Engineer: The target is bacterial translation initiation factor 1: MSKNKSKNREGVVYSTDPDFSYEEDKENEVETSPPAQQKLIISLDKKGRAGKVVTLITGFVGTEEDIEGLCKKLKNKCGTGGSTKDGEILIQGDFREKIMALLAAEGYKVKKSGG

The starting minibinder is: SISERAAELFAELGDARWELYEAVGEEMTEEAEELFREAKELQQELFQEGAPPDAEERVEDLIERIREVLGERFREMIERVRELFRRVIEELRR

Predicted starting complex, target first:
């Protein structure tokens, strides 16, 4: 009698896979990650008209409310305007160095691209 | 040091200048581009160094030149920029 019908020990699929990355594919608004877990890329965008230069910050992971709050903080610290668009922050003018320092002081990992 | 109220006014001024710049869009001339640069520089000077005694005169002169170059089509947006400059100067002097 070949035995075996023991329920197959595939128990790796039942309740012990909560950390098996089922959250990584959620496409709804995500919880805002702590700064130390975020890698922000800071670049300069000159694609518009010659006098239209913006500092672009990409890579933020969090709610729309939190990215808008970060944008407001950066605008206020730089004394200039800006907005959020498509999950990115745009700050008017070339403030790359100041923004890198501000974000690093808040604990974000920051990298300058293109410059 | 700059108050929170002043910082918010500076950000609003920057947004208003940008909205006007984008509204001009394809009609931008070299003369207009230079006036927008002067407006940017004046805002940065006020933010970094405060309001000198002639700040209001400099704002009114700049705004009048902007009106001459851009014309009536942008009157409301130009007035918004002017008013925000004045509010920034008032707040800096509290």
């Amino acid at each position: 009698m070949s035995k075996n019908k023991s329920k197959n020990r595939e128990g790796v699929v039942y309740s012990t896979d909560p950390d098996f990355s089922y959250e990584e594919d959620k496409e709804n608004e995500v919880e805002t990650s702590p700064p130390a877990q975020q890698k922000l890329i800071i670049s300069l965008d000159k694609k518009g008209r010659a006098g239209k230069v913006v500092t672009l910050i990409t890579g933020f992971v969090g709610t729309e409310e939190d990215i808008e709050g970060l944008c407001k903080k950066l605008k206020n610290k730089c004394g200039t305007g800006g907005s959020t668009k498509d999950g990115e922050i745009l700050i008017q003018g070339d403030f790359r160095e100041k923004i890198m320092a501000l974000l690093a002081a808040e604990g974000y990992k920051v990298k300058k691209s293109g410059g | 040091s700059i108050s929170e109220r002043a910082a918010e006014l500076f950000a609003e001024l920057g947004d208003a200048r940008w909205e006007l710049y984008e509204a001009v869009g394809e009609e931008m001339t070299e003369e207009a581009e230079e006036l927008f640069r002067e407006a940017k520089e004046l805002q940065q000077e006020l933010f970094q160094e405060g309001a000198p005694p002639d700040a209001e005169e400099r704002v009114e002169d700049l705004i009048e030149r902007i009106r001459e170059v851009l014309g009536e089509r942008f009157r409301e947006m130009i007035e918004r920029v002017r008013e925000l400059f004045r509010r920034v100067i008032e707040e800096l002097r509290r």

Analyst: All structures and outcomes here come from computation, with no affinity measured.

Engineer: Binder F47, in helix 2, rests against target K77, C78 and G79. Does F47I improve predicted recognition?

Analyst: No, it worsens sharply, and the mutant has no reliable modelled pose. The flat ring probably covers this helix end and loop in a way branched isoleucine cannot.

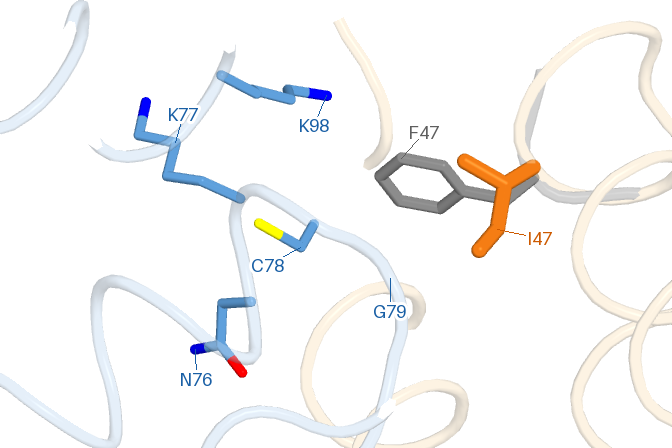
F47I overlaid on the earlier pose near target K77, C78 and G79, with the old side chain gray, the new one orange and target residues blue. Dashes in these pictures mark polar contacts in a single prediction; some don't hold up in repeat predictions, and the text doesn't count them.

Engineer: Binder A11, in helix 1, grazes target K75, N76, T80 and G81. What does A11Q do to predicted affinity?

Analyst: It lowers it greatly, leaving no convincing placement on the target. There may be room here for little more than a methyl group.

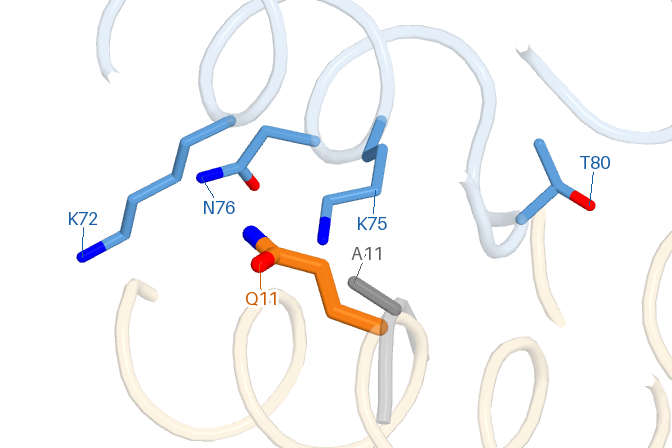
A11Q with target K72, K75, N76 and T80.

Engineer: The backbone of binder G14, in helix 1, hydrogen-bonds to target Q92. Does the G14L mutant lose predicted affinity?

Analyst: Yes, a great deal, and its docking becomes uncertain. Glycine likely lets the helix approach closely, whereas leucine would hold it away.

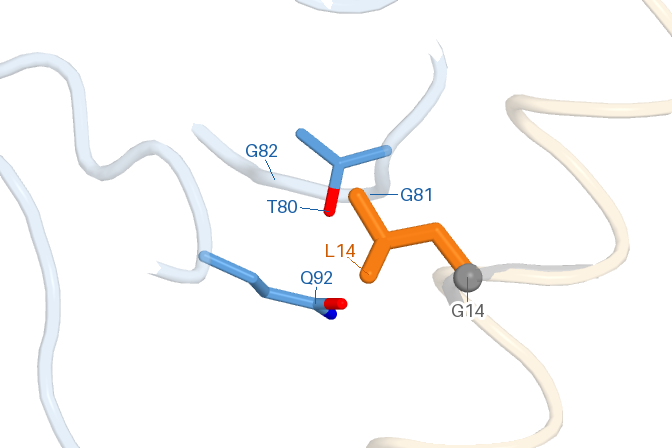
G14L overlaid on the earlier pose near target T80, G81, G82 and Q92.

Engineer: Binder E8, in helix 1, forms a salt bridge with target K72. Would you expect E8L to improve, impair or maintain binding?

Analyst: It likely impairs it. Leucine only brushes target K72 and N76, and binder Y21 loses its packing on target R49. Losing the charge pair is the simplest explanation.

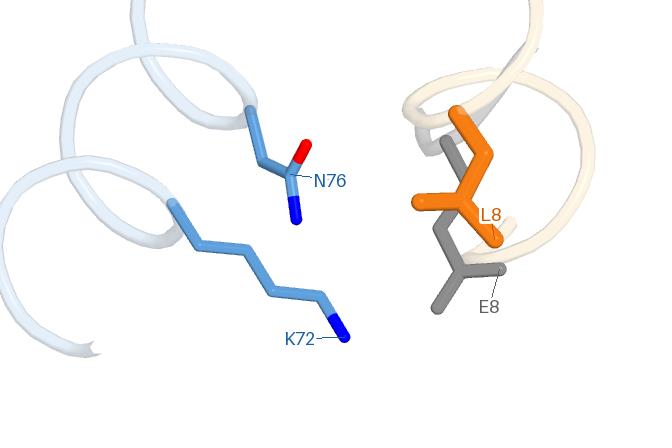
E8L with target K72 and N76.

Engineer: Back to binder A11 and its light contact around target K75 and N76. Is A11L predicted to be better, worse or tied?

Analyst: Much worse, with no dependable pose. Polar glutamine and hydrophobic leucine both fare badly, which suggests size is the problem.

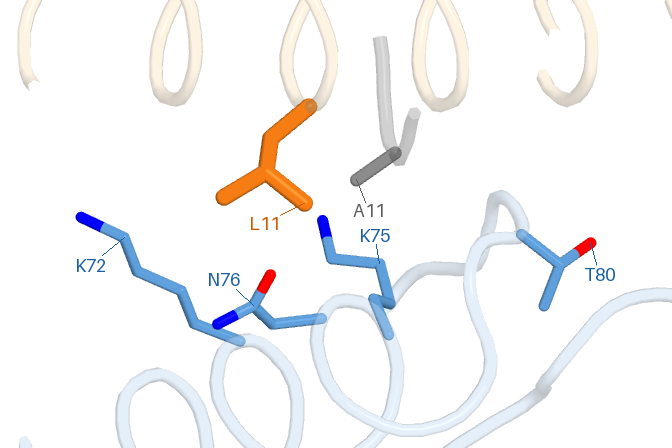
A11L with target K72, K75, N76 and T80.

Engineer: Binder R37, in helix 2, has no persistent contact with the target. Does R37D improve predicted recognition?

Analyst: Yes, greatly, and this mutant becomes the running best. Contacts don't explain it: aspartate also lacks a steady partner, and binder E33 loses its hydrogen bond to the backbone of target G51. Swapping positive charge for negative may suit this lysine-rich surface at longer range.

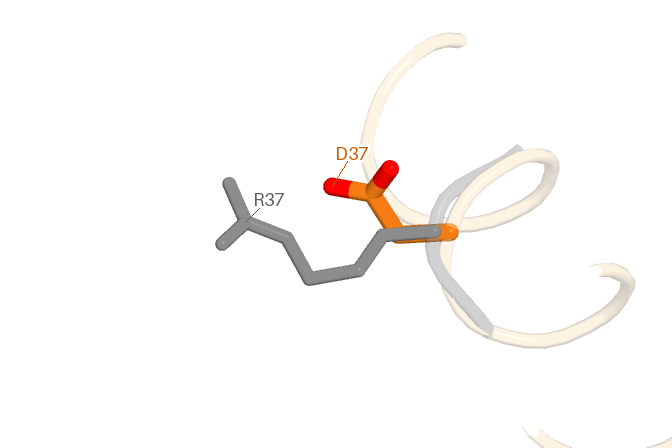
R37D, with no target residue near enough to draw.

Engineer: Now with R37D in place, binder Q43 in helix 2 hydrogen-bonds to the backbone of target G79. What does Q43L do to predicted affinity?

Analyst: It lowers it steeply, and no clear binding arrangement emerges. Leucine's side chain cannot make the hydrogen bond that probably secures this loop.

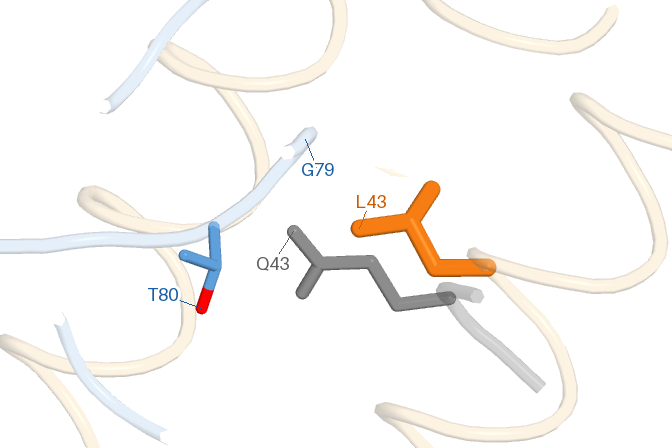
Q43L overlaid on the earlier pose near target G79 and T80.

Engineer: In the running best, binder A11 sits against target K75. Does A11L lose predicted affinity in this background?

Analyst: Yes, heavily, and again the pose is unreliable. The charge reversal at binder position 37 apparently does nothing to relieve crowding here.

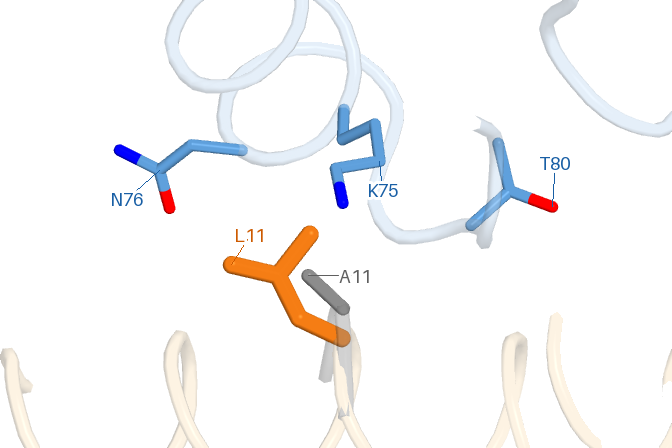
A11L with target K75, N76 and T80.

Engineer: Binder G14 now lightly touches target T80, G81 and Q92. Should G14Y improve, impair or maintain binding?

Analyst: It is expected to impair it severely, with no trustworthy placement. Like leucine, tyrosine probably needs space that this close approach doesn't offer.

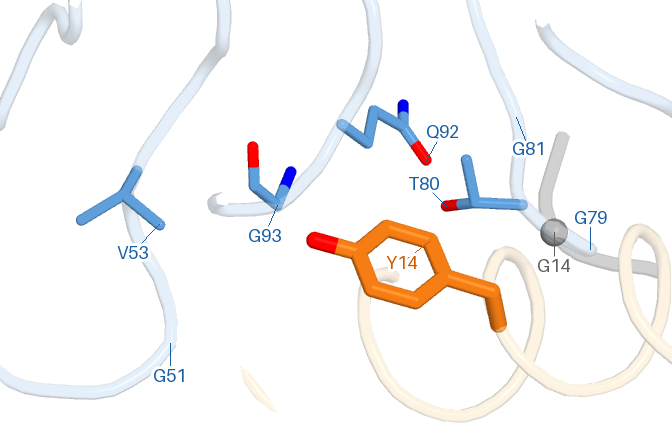
G14Y with nearby target residues including T80, G81, Q92 and G93.

Engineer: Take binder Q43 again, with its hydrogen bond to the backbone of target G79. How does Q43G compare in the predictions?

Analyst: Far worse, without a settled pose. Glycine may also weaken the helix, but both replacements remove the side-chain amide, pointing to the hydrogen bond.

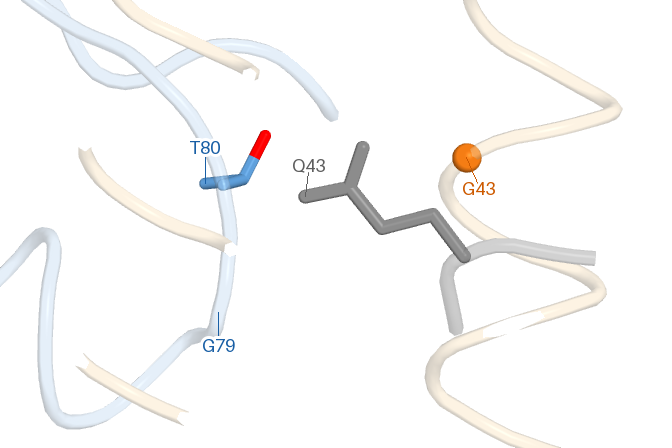
Q43G with target G79 and T80.

Engineer: Binder F47 still covers target K77, C78 and G79. Does F47L improve predicted recognition?

Analyst: No, it deteriorates badly, and the docking is again uncertain. With isoleucine and leucine both falling short, the ring's size and shape seem to matter beyond hydrophobicity.

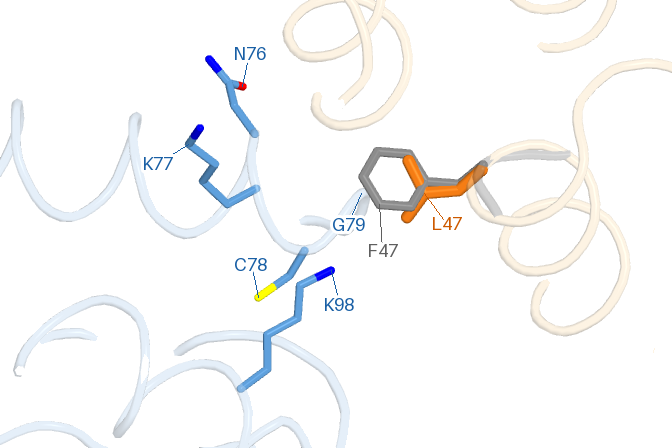
F47L overlaid on the earlier pose near target K77, C78 and G79.

Engineer: Binder D15, in helix 1, makes a salt bridge with target K75 and a hydrogen bond to the backbone of target G82. What does D15E do to predicted affinity?

Analyst: It lowers it. Glutamate keeps the salt bridge and leans on target G81, but the hydrogen bond disappears. New contacts from binder Y21 to target G51 and binder E22 to target K52 don't compensate. Aspartate's shorter reach probably fits both of its partners at once.

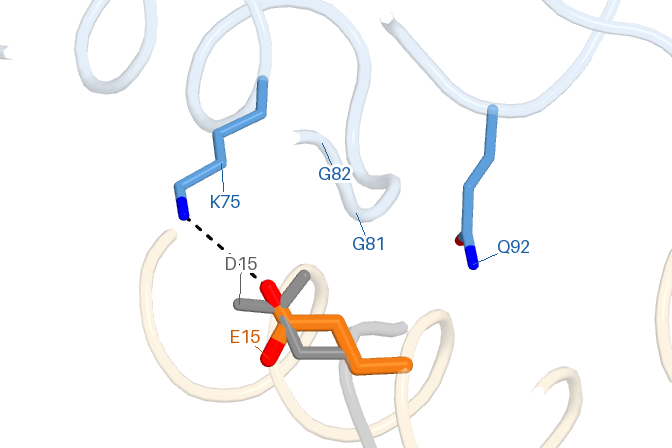
D15E with target K75, G81, G82 and Q92.

Engineer: Binder F10, in helix 1, lies against target G79. Does the F10L mutant lose predicted affinity?

Analyst: Yes, it does. Leucine keeps no steady target contact, and binder F47 loses its contact with target K77. The ring likely reaches the loop more easily and may help position F47.

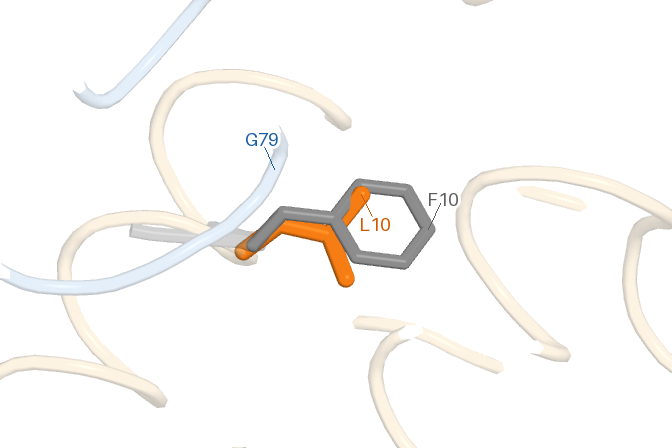
F10L with target G79.

Engineer: Binder W18, in helix 1, nestles against target K52, V54 and Q92. Do you expect W18G to improve, impair or maintain binding?

Analyst: It likely improves it, so W18G joins R37D in the running best. Glycine merely skims target Q92, so the lost packing doesn't explain the gain. Perhaps the bulky ring was keeping neighboring residues from settling against the target.

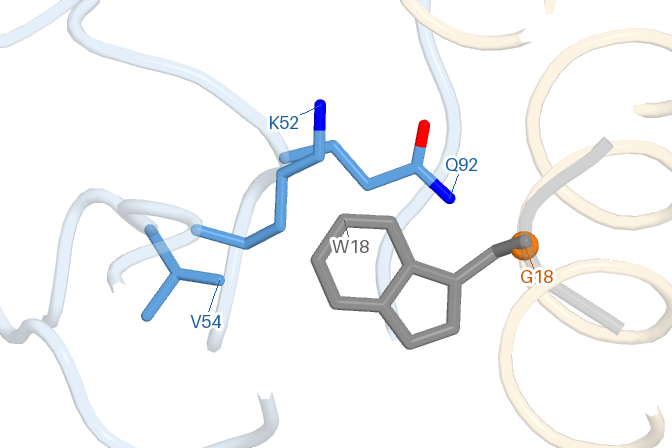
W18G with target K52, V54 and Q92.

Engineer: Binder Q44, in helix 2, hydrogen-bonds to the backbone of target C78 and G79. Is Q44M better, worse or tied?

Analyst: About tied in the predictions, so Q44 stays. Methionine gives up the hydrogen bonds and packs against target F95, plausibly an even trade.

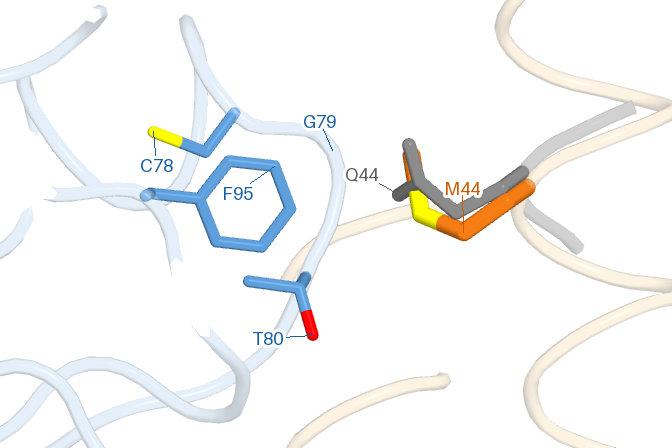
Q44M with target C78, G79, T80 and F95.

Engineer: Binder K40, in helix 2, sits near the similarly charged target K52. Does K40E improve predicted recognition?

Analyst: Yes, and the running best gains K40E. Glutamate forms a salt bridge with target K52, presumably turning repulsion into attraction.

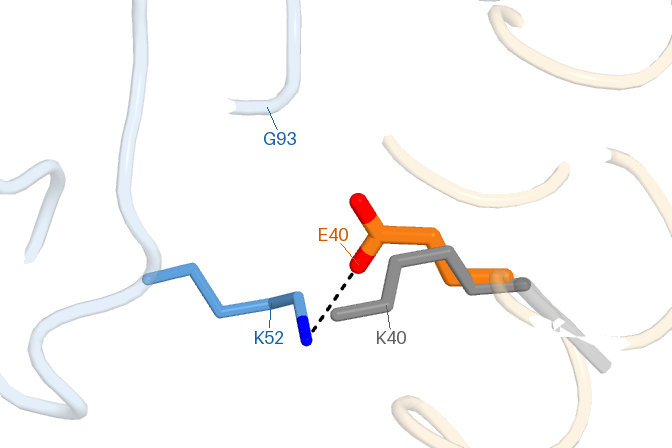
K40E with target K52 and G93.

Engineer: Starting from that salt bridge between binder E40 and target K52, what does E40R do to predicted affinity?

Analyst: It lowers it. Positive charge again faces target K52, and binder E22 loses its salt bridge to target K47. Glutamate outperforms both lysine and arginine, supporting charge as the reason.

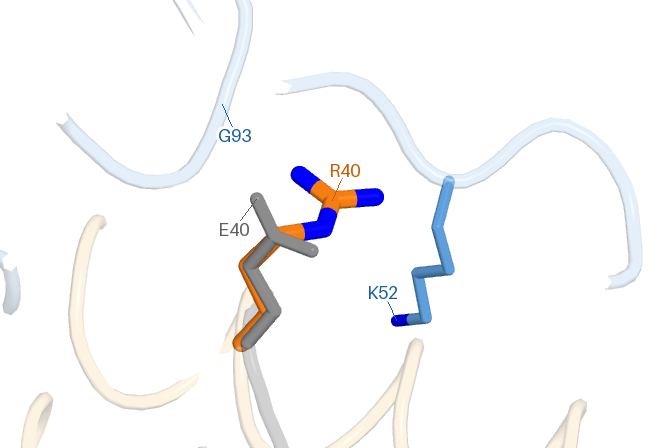
E40R with target K52 and G93.

Engineer: Binder A7, in helix 1, rests on target N76. Does the A7V mutant lose predicted affinity?

Analyst: Yes. Valine still meets target N76, and binder M28 gains contact with target R49, but binder A11 comes away from target K75. The branched side chain may tilt the helix slightly.

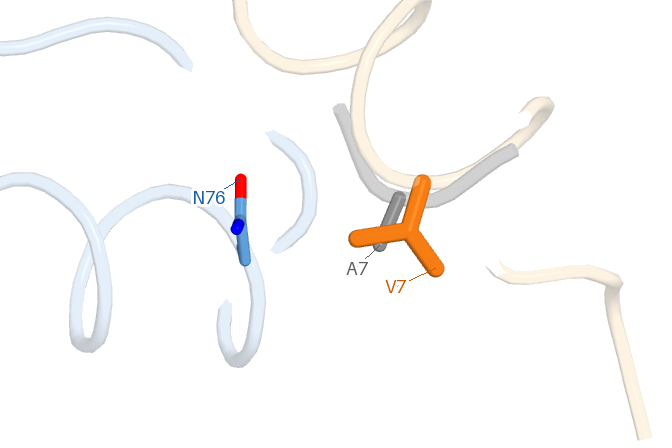
A7V with target N76.

Engineer: Which design is best overall?

Analyst: The one carrying R37D, W18G and K40E: SISERAAELFAELGDARGELYEAVGEEMTEEAEELFDEAEELQQELFQEGAPPDAEERVEDLIERIREVLGERFREMIERVRELFRRVIEELRR

It is predicted to bind far better than the start, with a confidently modelled interface. Here binder D37 joins E40 in pairing with target K52.

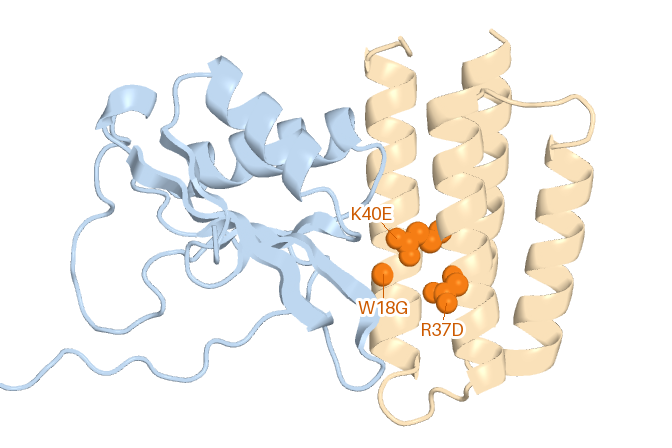
The final complex, with the target pale blue, the binder pale orange and side chains that differ from the start as orange spheres.

Engineer: What does this target want from a binder?

Analyst: The predictions favor acidic side chains facing its lysines: binder E8 toward target K72, binder D37 and E40 toward target K52, and the short binder D15 linking target K75 with the G82 backbone.

Around target G79, they favor aromatic rings at binder F10 and F47 and a hydrogen-bonding amide at Q43. Binder position 44 tolerates either glutamine or methionine. Along helix 1, they favor small residues at binder A7, A11 and G14, and glycine over tryptophan at 18.

They disfavor added bulk on that close-fitting face, aliphatic substitutes for the phenylalanines, loss of the Q43 amide, and positive charge near target K52.